# Side-chain edits in a nanobody directed at an enterococcal killer protein

A helical glutamate stood out in the site on the prophage maintenance system killer protein from *Enterococcus*, because two loops of the starting nanobody converged on it. All structures and outcomes described here came from computation, and none was checked by experiment.

Target sequence: MTIYLTAKDIIRTNAKVISRFSEGETIGVKEAHSLDMTIKQPSQAVFEKELYPTIYDKASILVINLVTKRPFHNGNKRTAFVAKITFLELNGYTTSFSQQEAIHFILDITVIDTPTT

Starting nanobody: DVQLVESGGGSVQAGGSLRLSCAASGKTYIIKAMGWFRQAPGKEREGVAAGLRLLDRTYYADSVKGRFTVSLDNAENTVYLQMNSLKPEDTALYYCAAKRTLLPGYLVPGKYDYWGQGTQVTVSS

The predicted pose of the binder on its target:
């Protein structure tokens, strides 16, 4: 039913966000337990009732955890934004043109520089 | 604004292997997924395999699972299709395609935005 992002998906997202902006910044997981909780919370249920029942509830708690618990050394906010849009699209929810432009900017610095080979 | 060029097609005997490549050029930064499709004479174009660029996720038609592997090389903007244990029914014109979104339909031809010209794969008995 809902397609959730895995730890591998979010780690890969963080790596791409960091390599775009800075070659010297530390890449990777700062707090593995925090990351594990971050990826599992959107699917949590108590007494067979989901704590985050809508897709937007799920996306929101994922973003909040990435921003506030900061499981990566660097790029937690940018990773949260990309992860949100990725999660929504995987589950069939379209995103705005401006959100897609922001994703391209975040993921690939050459996106803005159209004349180079 | 994206160009796709396939290579690696050819003729092999049943049980053989081939490796297809597809190089993307132009505004490749807009591509979120790449896929392989095929069309045999008199049949509709069908999805074979696809991979997501951002996520490590791949999708396969049931007819090729366990025999074909799709992989992406982001540094080279290239997608590969390793085809093992080839059968005569795999004979087709193979197309590379690119998709601008992660929206579902990774093996659906109508969901893809850019297409290569195709490379022929022929598997003889």
């Amino acid at each position: 039913m809902t397609i959730y992002l895995t730890a591998k998906d979010i780690i890969r997202t963080n790596a791409k966000v960091i390599s775009r902006f800075s070659e010297g910044e530390t890449i990777g997981v700062k707090e593995a337990h925090s990351l594990d909780m971050t990826i599992k919370q959107p699917s949590q249920a108590v007494f067979e009732k989901e704590l985050y029942p809508t897709i937007y509830d799920k996306a929101s708690i994922l973003v909040i955890n990435l921003v506030t618990k900061r499981p990566f050394h660097n790029g937690n906010k940018r990773t949260a934004f990309v992860a949100k849009i990725t999660f929504l699209e995987l589950n069939g929810y379209t995103t705005s043109f401006s959100q897609q432009e922001a994703i391209h900017f975040i993921l690939d610095i050459t996106v803005i520089d159209t004349p180079t080979t | 604004d994206v160009q796709l060029v396939e290579s690696g097609g050819g003729s092999v005997q049943a049980g053989g292997s081939l490796r297809l490549s597809c190089a993307a050029s132009g505004k490749t930064y807009i591509i979120k997924a790449m896929g392989w499709f095929r069309q045999a004479p008199g049949k509709e174009r069908e999805g074979v395999a696809a991979g997501l660029r951002l996520l490590d996720r791949t999708y396969y038609a049931d007819s090729v699972k366990g025999r074909f592997t799709v992989s992406l090389d982001n540094a080279e903007n290239t997608v590969y299709l390793q085809m093992n244990s080839l059968k005569p029914e795999d004979t087709a014109l193979y197309y590379c395609a690119a998709k601008r979104t992660l929206l579902p339909g990774y093996l659906v031809p109508g969901k893809y935005d850019y297409w290569g010209q195709g490379t022929q794969v022929t598997v003889s008995s």

Residues were numbered sequentially along each chain, without an antibody numbering scheme. The glutamate, target E89, formed a salt bridge with binder K32 in CDR1 and met L102 and L103 in CDR3. Binder residues 54 to 57, in CDR2, lay along a helix bearing target K8, D9, R12 and K16. Each mutant was made from the current lead, initially the starting nanobody, and compared with it.

## 1. Y29F

The CDR1 edit Y29F was predicted to be tolerated. Binder Y29 had packed against target D108 and V111 and made a backbone hydrogen bond with H104. Phenylalanine, which lacks the hydroxyl, rested against H104 and I109 instead, apparently an even exchange. The edit was not kept.

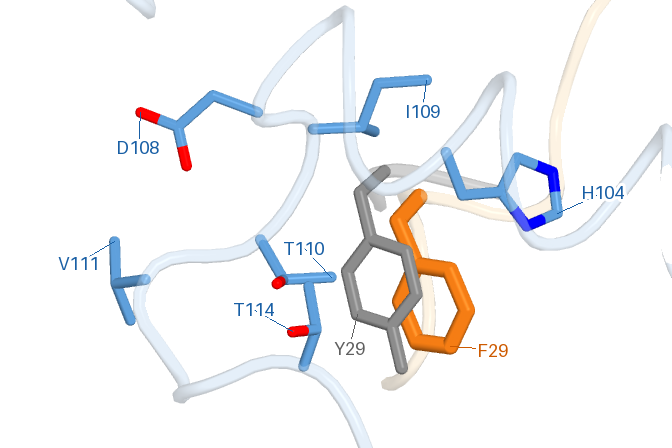
Y29F near target H104, D108, I109 and V111, with the old side chain gray, the new one orange and target residues blue. These views use one predicted model apiece and draw its polar contacts as dashes; the text follows the consensus of the predictions, so the two can differ.

## 2. L54N

With L54N in CDR2, computed binding stayed about level. The leucine had touched target K16 and L107 and made a backbone hydrogen bond with R12, whereas the polar asparagine retained only the K16 contact. Leucine therefore seemed to contribute little here, although the current lead kept it.

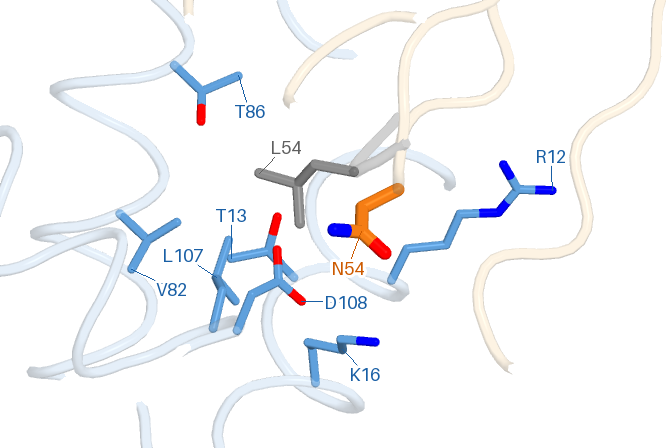
L54N beside target R12, K16 and L107.

## 3. D56Q

D56Q, also in CDR2, brought neither a predicted gain nor a loss. The neutral glutamine gave up the aspartate's salt bridge with target K8 and lay against R12, suggesting that the charge pair was dispensable. The current lead was unchanged.

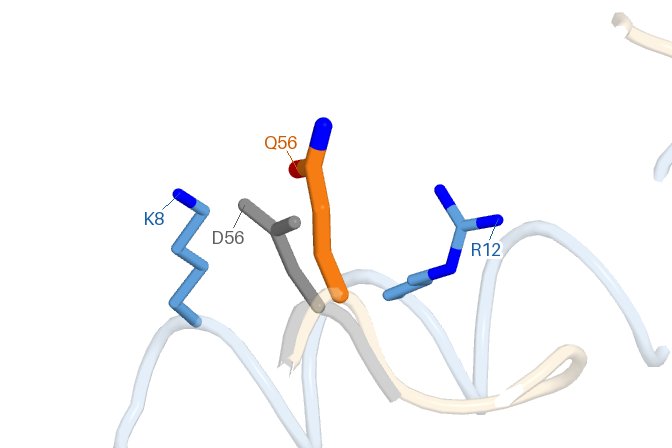
D56Q with target K8 and R12.

## 4. D56W

Computed binding went down sharply with D56W. Aspartate had paired with target K8, but the tryptophan mutant could not be placed reliably, so its contacts were unknown. Since glutamine had removed the charge harmlessly, the bulky ring was the likelier difficulty. The edit was discarded.

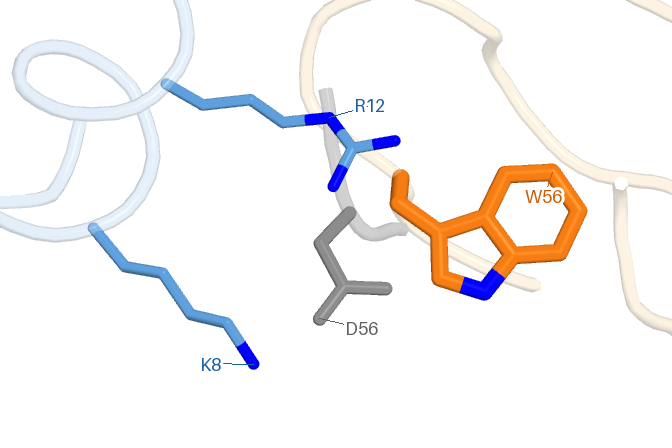
D56W near target K8 and R12, with the mutant laid onto the earlier design's pose.

## 5. L55I

The CDR2 edit L55I was predicted to be advantageous. Isoleucine packed against target D9, T86 and L90, just as leucine had, while binder Y29 lost its links to H104 and V111. These contacts did not explain the improvement, though branching closer to the backbone may have altered the fit. This mutant became the current lead.

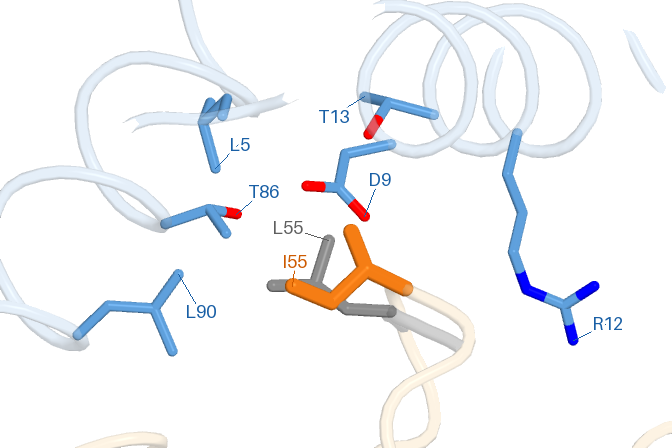
L55I among target D9, T86 and L90.

## 6. T101L

T101L in CDR3 produced a large predicted loss. Threonine had only grazed target E89, and leucine merely brushed E89 and Q100, leaving no evident cause at the interface. The larger, nonpolar side chain may have disturbed the loop itself. Threonine was retained.

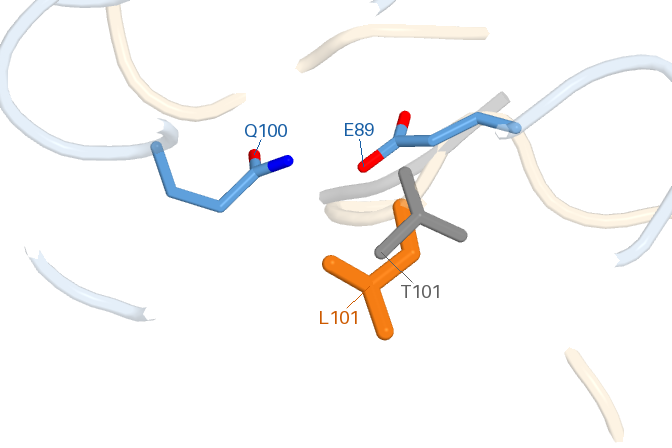
T101L near target E89 and Q100.

## 7. R53E and L54Y

Computed binding went up when R53E and L54Y were introduced together in CDR2. Binder R53 had made only glancing contact with target R12 and K16, which share its positive charge. Glutamate formed salt bridges with K16 and R20 and a backbone hydrogen bond with R12.

Binder L54, which in the current lead rested on target L107, gave way to a tyrosine that packed against K16 and V82. It also hydrogen-bonded to R20 and, through the backbone, to T13. Elsewhere, binder N74 gained hydrogen bonds with R12 and K16, and N77 with R20. Charge complementarity and aromatic packing were both plausible causes, which this mutant could not separate. Both edits were carried forward.

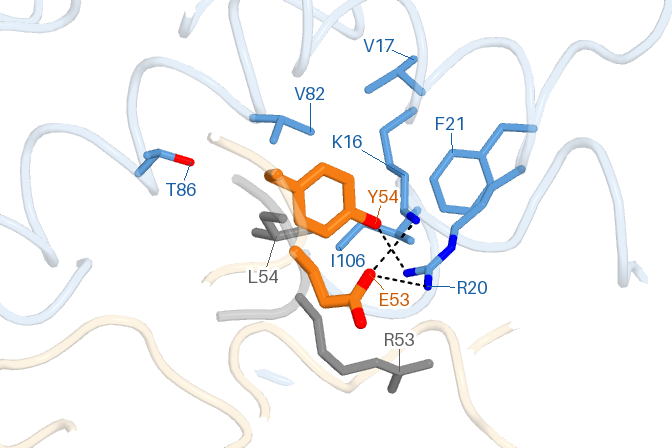
R53E and L54Y with target K16, R20 and V82.

## 8. R100K

The conservative CDR3 edit R100K was predicted to be tolerated. Arginine had scarcely reached target Q99, and lysine made no persistent contact, consistent with a position at the margin of the interface. The current lead kept arginine.

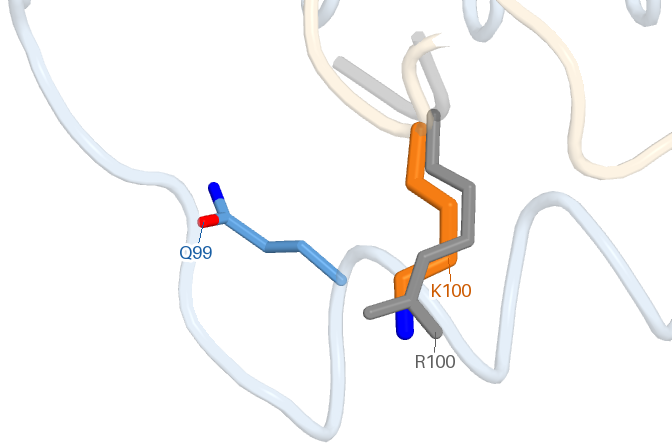
R100K near target Q99.

## 9. L102A

Shortening a CDR3 side chain with L102A gave a predicted gain. Alanine lost the leucine's packing against target T86 but preserved the backbone hydrogen bond with E89. Meanwhile, binder T28 and Y54 made new contacts with target R20, and I55 reached L5. Removing bulk may have let the other loops settle more closely. The edit joined the current lead.

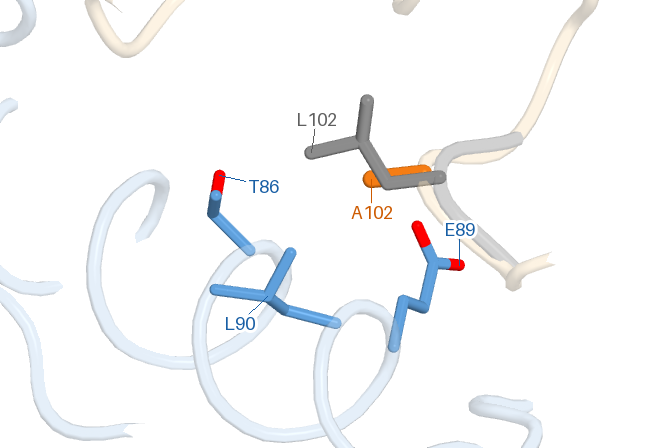
L102A beside target T86, E89 and L90.

## 10. I55L

Restoring the original CDR2 residue with I55L was predicted to be advantageous. Leucine kept the isoleucine's contacts with target L5, D9 and T86 but not L90. Binder L52 gained a backbone hydrogen bond with R12, while D56 lost its salt bridge with K8. Because the opposite edit had been favored earlier, the preferred isomer probably depended on the intervening edits at positions 53, 54 and 102. This mutant became the current lead.

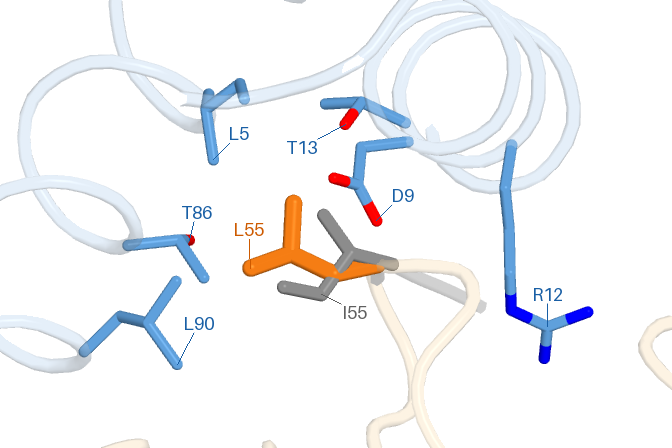
I55L among target L5, D9, T86 and L90.

## 11. Y54G and L55M

The CDR2 pair Y54G and L55M was predicted to be severely damaging. Glycine kept a backbone-to-backbone hydrogen bond with target T13 but lost the tyrosine's packing on K16, V17, R20 and V82. Methionine held D9 and T86 and gained a backbone hydrogen bond with R12, but no longer touched L5. Binder E53 also lost its salt bridge with R20. The missing ring was a plausible cause, although neither edit could be blamed alone. Both were dropped.

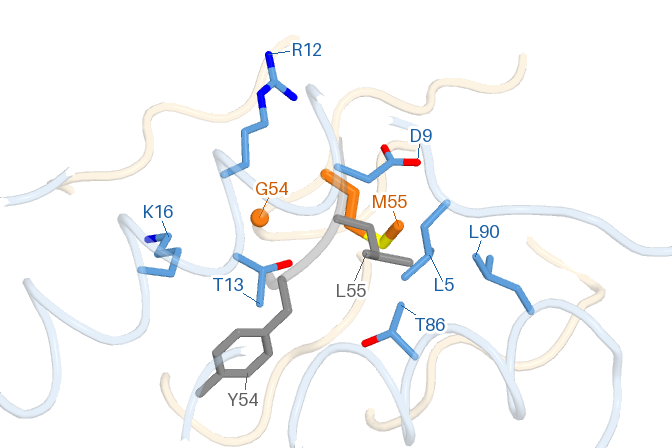
Y54G and L55M with target L5, D9, T13, K16 and T86.

## 12. Y54L

On its own, Y54L caused a large predicted loss. Leucine touched target K16 and made a backbone hydrogen bond with R12, but the tyrosine's links to T13, V17, R20 and V82 disappeared, as did binder Y29's packing on target F21. With E53 still present, this mutant isolated the value of tyrosine in the current lead and suggested that hydrophobicity alone was insufficient. Y54 stayed.

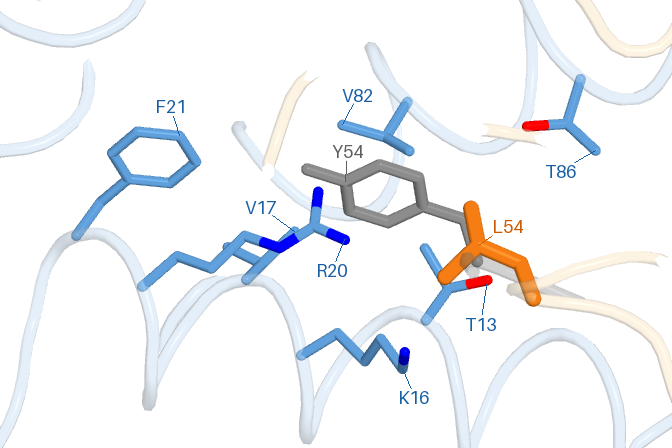
Y54L facing target T13, K16, V17, R20 and V82.

## 13. Y54D

Computed binding went down with Y54D, though less steeply than with leucine. Aspartate preserved the hydrogen bonds with target T13 and the contact with V82, which may have softened the loss. It lacked the tyrosine's contacts with K16, V17 and R20, and the salt bridges from binder K32 to E89 and E53 to R20 were lost, although E53 gained one with R12. Even beside basic residues, a negative charge evidently could not replace the ring. The edit was rejected.

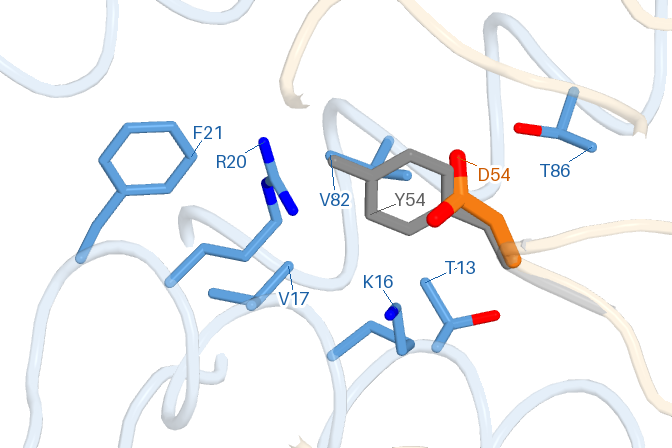
Y54D facing target T13, K16, V17, R20 and V82.

## 14. L55R

L55R was predicted to be strongly damaging. Arginine formed a salt bridge with target D9 and touched L90, but gave up the leucine's packing on L5 and T86. Neighboring binder Y54 lost its backbone-to-backbone bond with T13 and its contact with V17. A long, charged side chain seemed ill suited to this partly nonpolar spot, and leucine was kept.

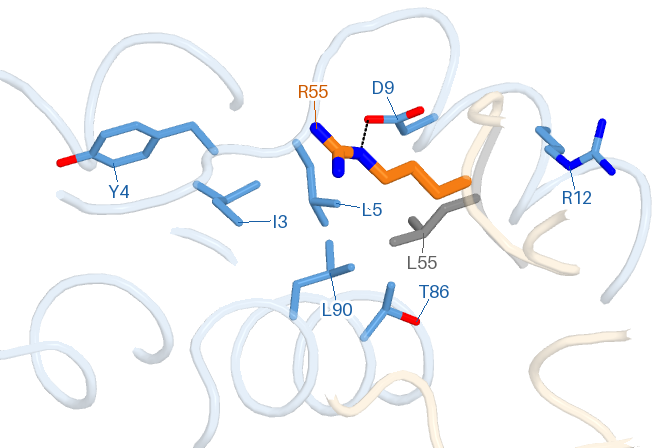
L55R among target L5, D9, T86 and L90.

## 15. L55W

A large predicted loss followed L55W. Whereas leucine had nestled against target L5, D9 and T86, tryptophan only skimmed R12. Binder T28 and E53 lost their bonds with R20, and L52 its bond with R12. The ring was probably too large for the space and shifted the nanobody. The edit was not adopted.

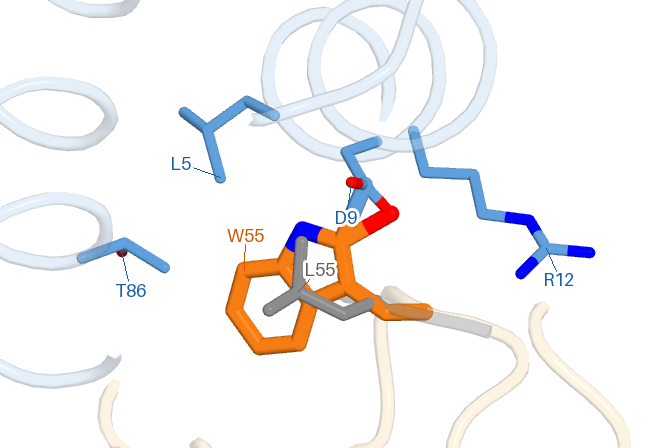
L55W near target L5, D9, R12 and T86, with the old binder laid onto the new pose.

## The resulting design

The best design was mutant 10, which differed from the start by R53E, L54Y and L102A. Its predicted binding was far better, and its interface was modelled with confidence.

Final nanobody: DVQLVESGGGSVQAGGSLRLSCAASGKTYIIKAMGWFRQAPGKEREGVAAGLEYLDRTYYADSVKGRFTVSLDNAENTVYLQMNSLKPEDTALYYCAAKRTALPGYLVPGKYDYWGQGTQVTVSS

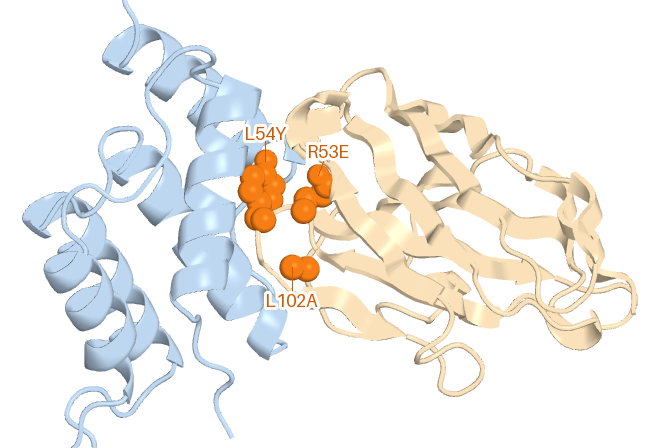
The whole final complex, with the target pale blue, the binder pale orange and side chains differing from the start as orange spheres.

## What the predictions favored

The predictions favored an interface centered on CDR2. Binder position 54 called for tyrosine, spanning target K16, V17, R20 and V82 while hydrogen-bonding to T13 and R20. Glutamate at 53 complemented K16 and R20, although it was never assessed alone. Position 55 suited a branched aliphatic residue against L5, D9 and T86, with leucine preferred in the final context. Alanine was favored over leucine at 102, where a backbone bond with E89 persisted.

Binder K32 and R57 supplied salt bridges to target E89 and D9, and L103 and P104 covered the loop around G92, but none of these was varied. Positions 29, 56 and 100 tolerated modest edits when tried. The predictions argued against replacing Y54 with leucine or aspartate, and against arginine or tryptophan at 55, tryptophan at 56 and leucine at 101.